Side-chain changes in a minibinder against phosphinothricin acetyltransferase

The starting design was an 81-residue minibinder whose two helices lay against phosphinothricin acetyltransferase from a Bacteroidota bacterium.

Target sequence: MSSIQIREAQVSDAGPITNIYNYYIRETILTFDLDEIGISDFEKKIPTIQKSYPFIVATQNNRVIGYAYASQWKTKAAYKHTAETTIYMNPDDRSKGTGLRLYNALLSSMPLYDLVTAIGGITIPNEASIKLHKKLGFHKVAEFKKVGFKFDEWIDVEYWQKHVG

Starting design: DAEERYAEIIEEFREELIAFAALLKALLEELKAEGWSEEELEEFRREFRRYVLEEFFEELNEAEEEEEEEEEEEEEEEEEV

The two are predicted to dock like this:
């Protein structure tokens, strides 16, 4: 059995990453995108994000089993040291703790990008994500009620914050 | 034991990554003052980060950490909203 490997994302990872993301679009409330996307979106997003933020993957047996990245929080210049964080695991991943490893690796790399504050959005309910954020040292800073609408349901969002730098 | 080694590596590299971040910032200020172009500064930044991250991920991957805290059966997703 090969071990799990964490590395920077490459443009050639766009296909597997898109497959993971499209699963969450179709099957979950964990993304508010409603329509599946094409591979070209991540082919462009990976290098674009990597100019200023980390974008990493977890792989096993040369298969992408999860990805994570930081991205711009808000466009005004004073926000430049704050980033939002994103993580998705391949739904077929059976390795326990891989999400924790991947997210921890992302957060640990953020100071290298001159980032001080990480913001994570969590669609509710999601006890697994809440536990993950707590374990990584985030704390809840906001709750927005009925801000998403998917699967004919109104969905709340919580925002969680951690200082990384 | 692999668990202890993983935790030690994460903590050690967290401190080093913070130190490397400070070093990178200082180097970029110096190179900018010496007249390097934005394109040259961008390339230096990318090369520096790539080098540091490769070392970090190599050490992390060697730790062979599987699972520790039982946090993980659940699909872990974060979405920016």
């Amino acid at each position: 059995m090969s071990s799990i490997q964490i590395r920077e994302a490459q443009v050639s990872d766009a296909g597997p990453i898109t497959n993971i993301y499209n699963y969450y679009i179709r099957e979950t409330i964990l993304t508010f995108d409603l329509d599946e996307i094409g591979i070209s979106d991540f082919e462009k997003k990976i290098p674009t994000i990597q100019k200023s933020y980390p974008f990493i993957v977890a792989t096993q047996n040369n298969r992408v089993i999860g990805y994570a990245y930081a991205s711009q929080w808000k466009t005004k210049a004073a926000y430049k040291h704050t980033a939002e964080t994103t993580i998705y695991m391949n739904p077929d991943d059976r390795s326990k703790g891989t999400g924790l490893r991947l997210y921890n690796a992302l957060l640990s790399s953020m100071p290298l990008y001159d980032l001080v504050t990480a913001i994570g959005g969590i669609t509710i309910p999601n006890e697994a994500s809440i536990k993950l954020h707590k374990k990584l040292g985030f704390h809840k800073v906001a709750e927005f009620k009925k801000v998403g609408f998917k699967f004919d349901e109104w969905i709340d969002v919580e925002y969680w914050q951690k200082h990384v730098g | 034991d692999a668990e202890e080694r993983y935790a030690e590596i994460i903590e050690e590299f967290r401190e080093e990554l913070i130190a490397f971040a400070a070093l990178l910032k200082a180097l970029l200020e110096e190179l900018k003052a010496e007249g390097w172009s934005e394109e040259e500064l961008e390339e230096f930044r990318r090369e520096f980060r790539r080098y540091v991250l490769e070392e970090f991920f190599e050490e992390l991957n060697e730790a062979e950490e599987e699972e520790e805290e039982e946090e993980e059966e659940e699909e872990e997703e974060e979405e920016e909203v």

The binder's first helix followed the target from R101 to D114. Its second helix covered target L112 and Y113 and the strand from Q5 to E8. All structures and binding effects described here were computed and would need confirming by experiment. Each round changed binder residues in the template, the best design up to that point.

Round 1 made E42→N/R49→Q in the second helix. E42 had grazed target K51, while R49 lay against target L112 and Y113 and hydrogen-bonded to the L112 backbone. The variant was predicted to bind better and became the template. Q49 kept those contacts, the pose shifted, and binder R46 gained a salt bridge to target E8. That bridge may have helped, but neither change was tested alone.

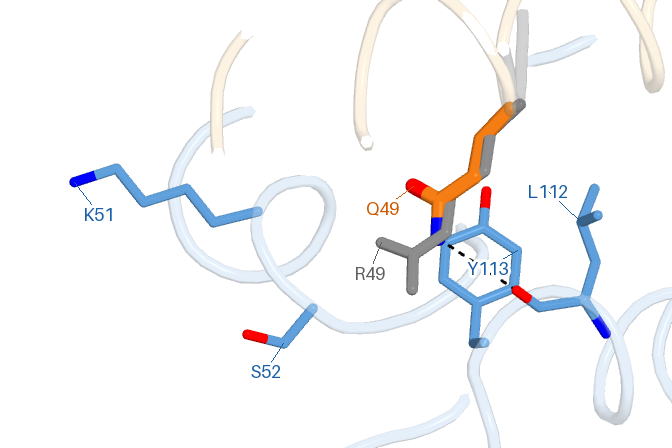
R49→Q near target L112 and Y113, with the old side chain gray, the new one orange and target residues blue. Here and below, any dashes link polar atoms that lie close in one sampled model; the text follows the consensus of the predictions, so the two can differ.

Round 2 tried F57→E/N61→R. F57 had rested on target I6, R7 and I56, and N61 hydrogen-bonded to target Q5 and the I6 backbone. The predicted loss was large. No reliable pose emerged, perhaps because charged side chains suited neither the hydrophobic patch nor the strand's hydrogen-bonding geometry.

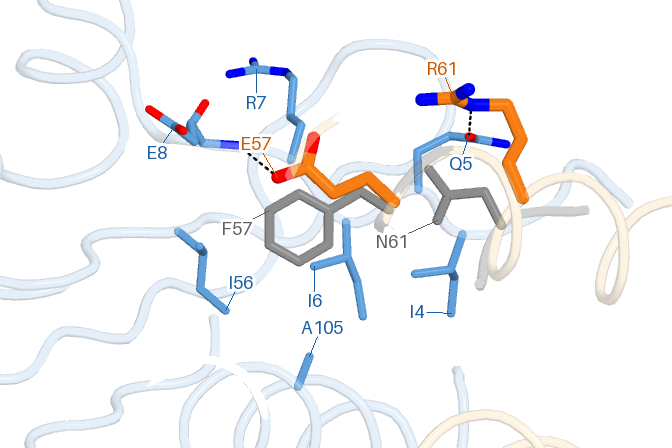
F57→E/N61→R with target Q5, I6, R7 and I56.

In round 3, A7→S/R14→S replaced an alanine without lasting contacts and an arginine hydrogen-bonded to target S108. Predicted binding was essentially unchanged, and the template stayed. S14 made the same bond in a shifted pose, which may explain the tolerance.

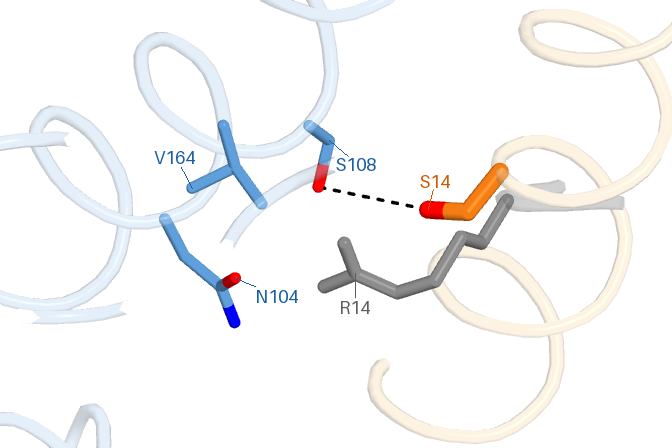
R14→S beside target N104, S108 and V164.

Round 4 introduced E3→M/Q49→S. E3 had touched target L100 and paired with K135, and Q49 held target L112 and Y113. This was computed to be strongly unfavorable. M3 lost the salt bridge, S49 seemed too short to bond to the target backbone, and binder R46 and L53 both let go of target E8.

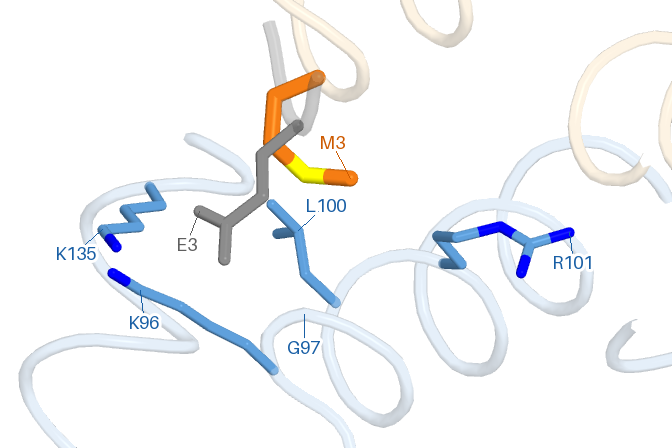
E3→M near target L100 and K135.

Round 5 tested Q49→G/L60→E, altering the same glutamine and a leucine that brushed target I6 and A105. The variant was expected to be a much weaker binder. E60 paired with target R101, but G49 made no stable contact and the pose moved. As in round 4, losing the glutamine's hold was a plausible cause.

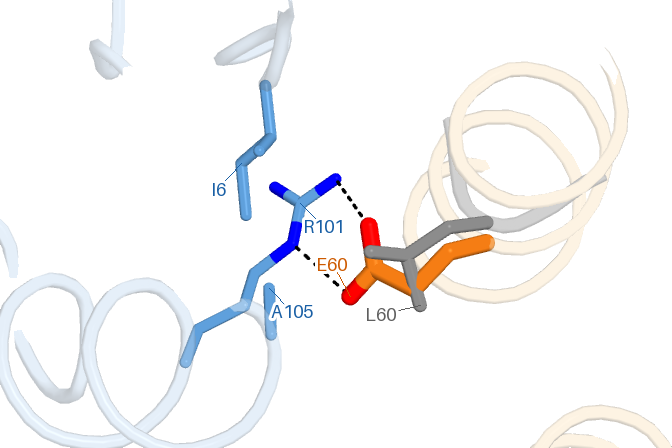
L60→E with target I6, R101 and A105.

Round 6 made Y6→V/A21→W in the first helix, where Y6 had hydrogen-bonded to target R101 and A21 touched target L112. The pair was computed to be neutral and was not kept. V6 lost contact, while W21 lay against target L112 and hydrogen-bonded to D114, so the effects may have cancelled.

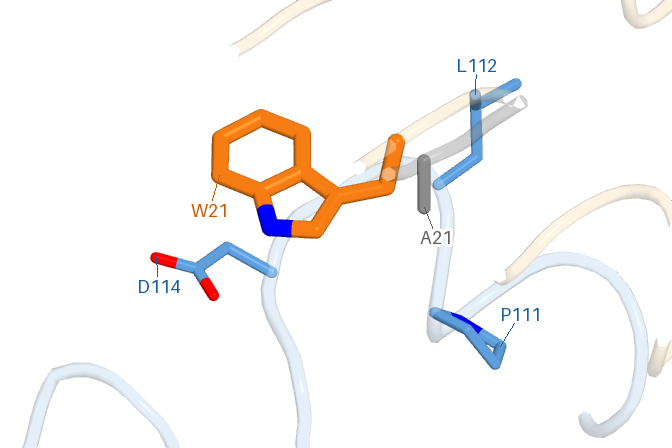
A21→W beside target P111, L112 and D114.

Round 7 tried I10→F/A21→N, at residues touching target N104 and L112, respectively. A predicted gain made this the new template. F10 covered target N104 and A105, with a backbone hydrogen bond to S108. N21 hydrogen-bonded to target D114 and the P111 backbone. Broader packing on the target helix, polar pairing at its end, or both could have been responsible.

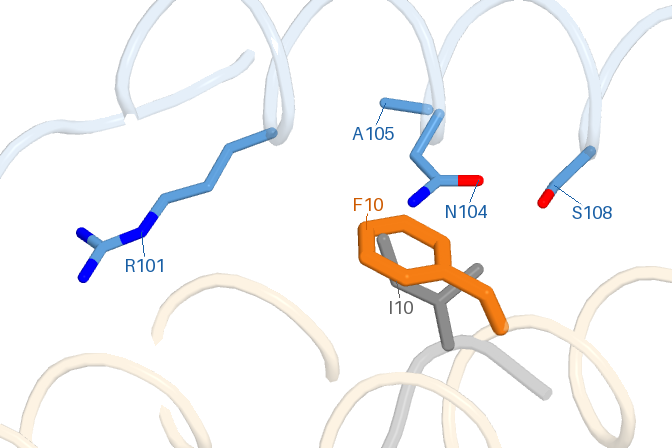
I10→F with target N104, A105 and S108.

Round 8 combined R50→K/F56→Y/E64→Q. R50 had grazed target E8, F56 had no persistent partner, and E64 skimmed target I4, I6 and R101. Predicted binding held level, and the template remained. Y56 hydrogen-bonded to target A105 and S108, and Q64 met target R101. Binder F10 lost its own bond to S108, possibly offsetting these additions.

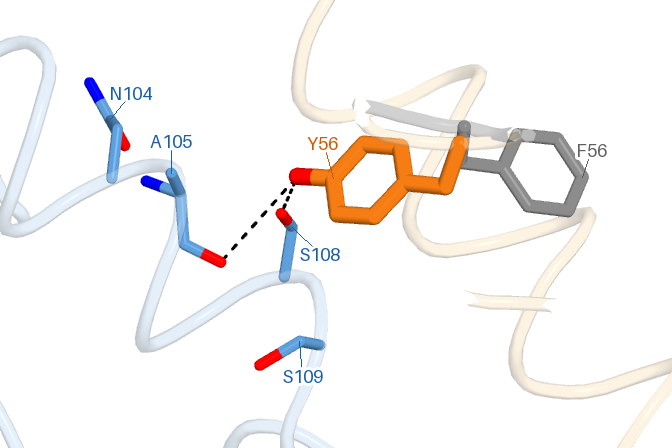
F56→Y near target A105, S108 and S109.

Round 9 introduced N21→L/K25→R/E65→Y. N21 and K25 had both engaged target D114, and E65 hydrogen-bonded to target S3 and Q5. The design was predicted to bind worse. R25 preserved the salt bridge, but L21 and Y65 made none of their predecessors' hydrogen bonds, the likely cost.

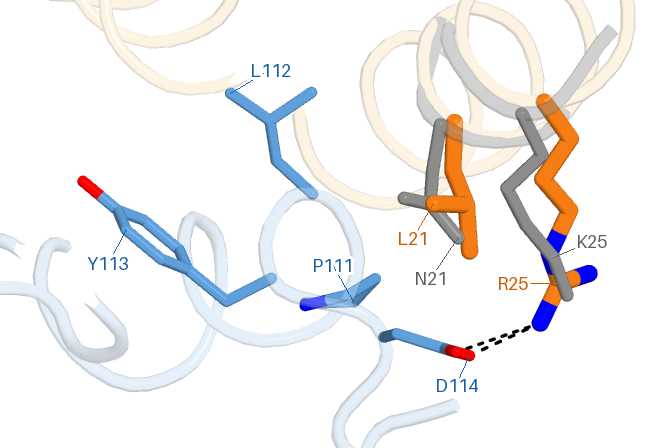
N21→L/K25→R with target P111, L112 and D114.

In round 10, Y6→E/F13→H replaced aromatic residues lying on target R101 and S108. There was no clear predicted effect, and neither change was retained. E6 formed a salt bridge with target R101. H13 lost contact, but binder F56 settled onto target A105 and S108, perhaps compensating.

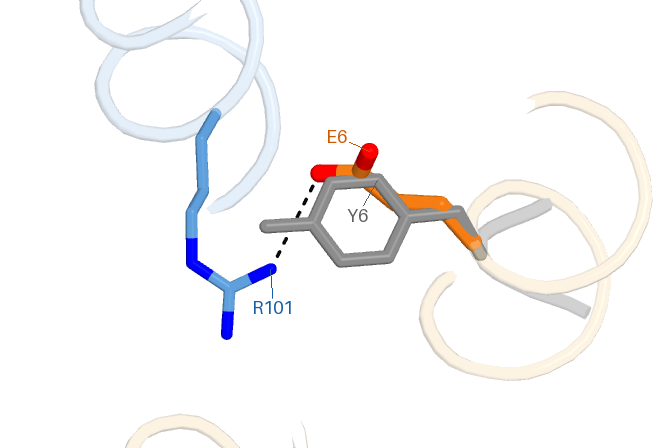
Y6→E beside target R101.

Round 11 tested Y6→L/R46→Q. Y6 had bonded to target R101, and R46 to target E8 and the Q50 backbone. Expected binding was similar, leaving the template in place. Both new residues made only glancing contacts, suggesting that the old bonds were dispensable or that a new one, from binder R45 to the target K51 backbone, made up for them.

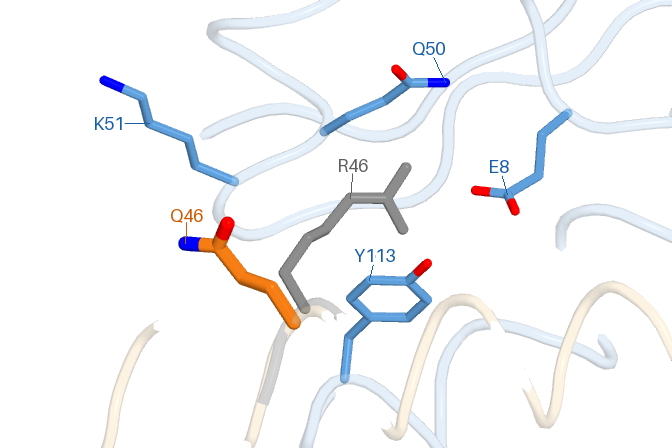
R46→Q near target E8, Q50 and K51.

Round 12 made R46→N/L60→K, changing that arginine again along with the leucine on target I6. The pair was computed to be unfavorable. N46 only skimmed the target, and K60 lay on target A105 in a shifted pose. Since round 11 had tolerated losing the arginine, placing a charge near hydrophobic I6 was the likelier problem.

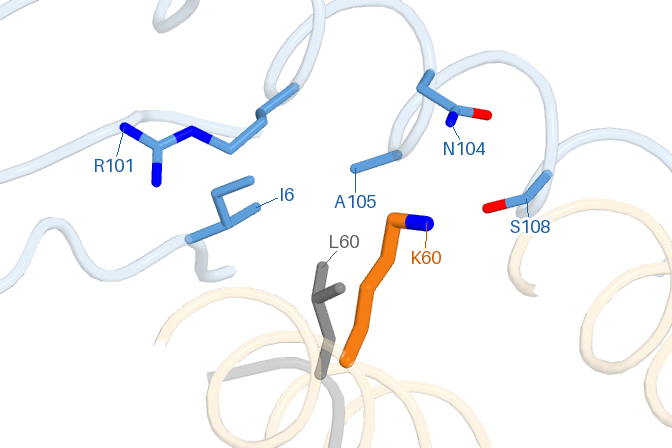
L60→K with target I6, R101 and A105.

Round 13 tried V52→I/L53→F/N61→G. V52 had touched target L112, L53 lay on target E8, L112 and Y113, and N61 bonded to the target strand. A large predicted loss followed. I52 kept its contact and F53 reached further, to target P54 and I56, but G61 and binder E65 lost their hydrogen bonds. Release of the strand, crowding by the ring or a helix loosened by glycine could each have contributed.

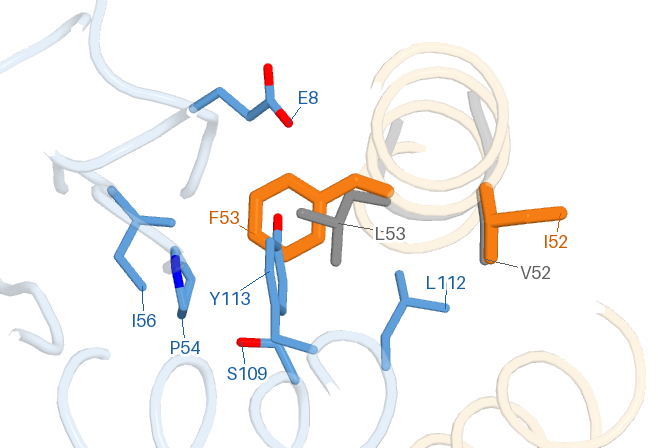
V52→I/L53→F among target E8, I56, L112 and Y113.

Round 14 introduced I18→W/N21→F/L60→F. I18 had rested on target P111, N21 bonded to target P111 and D114, and L60 touched target I6. The result was expected to be a weaker binder. W18 and F60 spread over more surface, but F21 made no hydrogen bonds and binder F10 was displaced, which apparently outweighed the added packing.

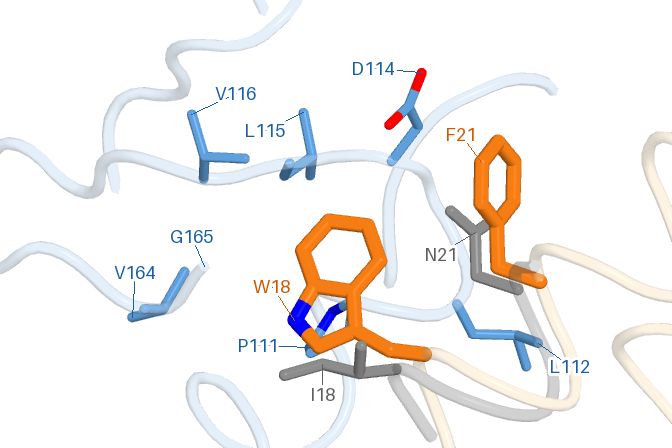
I18→W/N21→F near target P111, D114 and V116.

In round 15, V52→Y/E64→Q altered the valine on target L112 and the glutamate grazing target I4, I6 and R101. The variant was predicted to bind far worse. Q64 hydrogen-bonded to target R101 and N104, whereas Y52 scarcely met target L112. Because round 8 had tolerated E64→Q, a poorly fitting tyrosine was the more probable cause.

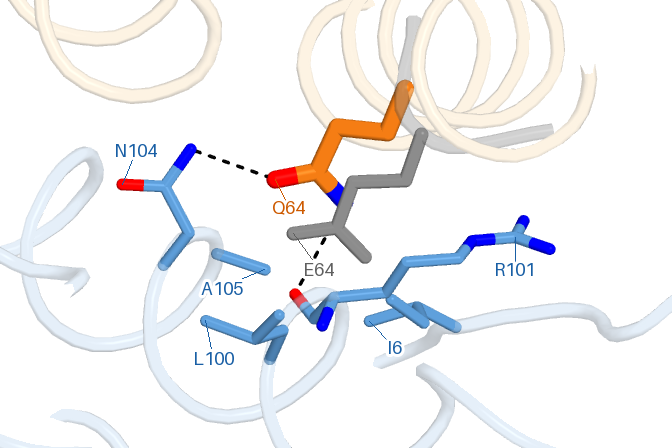
E64→Q near target R101 and N104, with the old binder laid onto the new pose.

Round 16 combined Y6→W/L17→R/N21→F. Y6 had engaged target R101, L17 lay on target S109 and L112, and N21 bonded to target P111 and D114. The outcome was a predicted loss. W6 stayed on target R101 and R17 on target L112, but F21 could not hydrogen-bond to target D114, and binder K25 lost its bridge there. This again suggested that the aspartate favored polar partners.

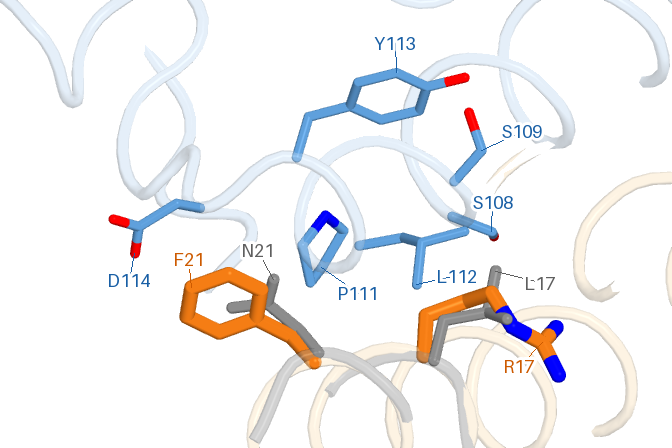
L17→R/N21→F with target S109, L112 and D114.

Round 17 tested E64→M/E71→V, replacing one glutamate loosely touching target I4, I6 and R101 and another without a regular partner. Computed binding hardly moved, and the template was retained. M64 settled against target I6 and R101, while binder E65 lost its bond to target Q5, possibly an even trade.

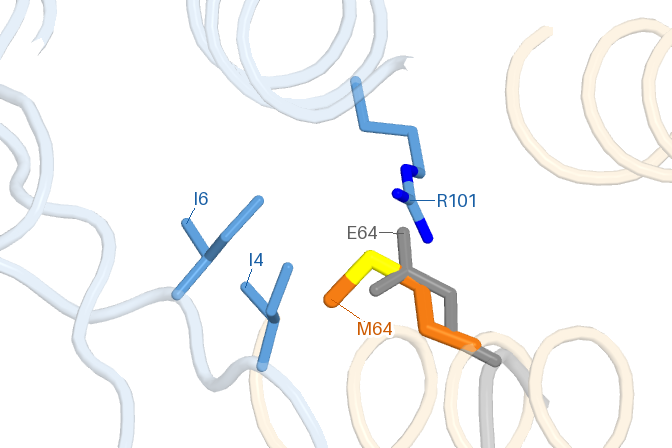
E64→M beside target I4, I6 and R101.

Round 18 made D1→N/L17→M/E58→T. Of these, only L17 had steady contacts, with target S109 and L112. The set was computed to be favorable and was carried forward. M17 lay across target P111 and L112, and binder E64 took over from binder E68 in pairing with target R101. Methionine's flexibility may have improved the fit, but the contacts could not explain any effect of removing the two acidic residues.

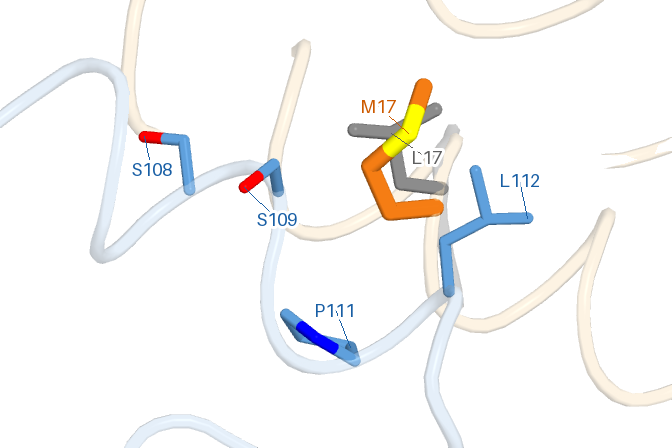
L17→M with target S109, P111 and L112.

The round 18 design was the best overall, carrying D1→N/I10→F/L17→M/A21→N/E42→N/R49→Q/E58→T. It was predicted to bind far better than the start, with a confidently modelled interface.

Final design: NAEERYAEIFEEFREEMIAFNALLKALLEELKAEGWSEEELNEFRREFQRYVLEEFFTELNEAEEEEEEEEEEEEEEEEEV

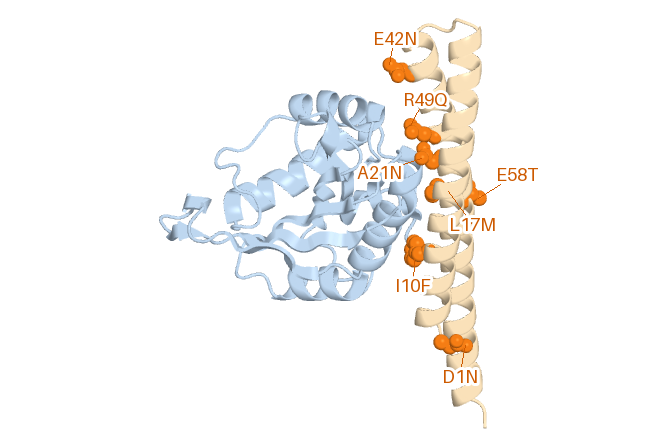
The final complex, with the target pale blue, the binder pale orange and side chains differing from the start as orange spheres.

For this target, the predictions favored hydrophobic packing bordered by hydrogen bonds, although each position's role was inferred from combined changes. Binder M17, I18, V52 and L53 covered target P111 to Y113 with nonaromatic side chains. Rings suited binder position 10, over target N104 and A105, and position 57, over target I6 and I56, with binder L60 alongside. The favored polar groups were binder Q49, long enough to reach the target L112 backbone, N61 on the target strand, and a hydrogen-bond donor at 21 with a positive charge at 25 facing target D114. Binder positions 6, 14 and 64 appeared more forgiving.

The predictions argued against very short side chains at binder position 49, charges at 57 or 60, replacing N61, purely hydrophobic bulk at 21 and aromatic rings at 52 or 53. Extra contact area did not rescue predicted binding when the hydrogen bonds from binder N21 or N61 were lost.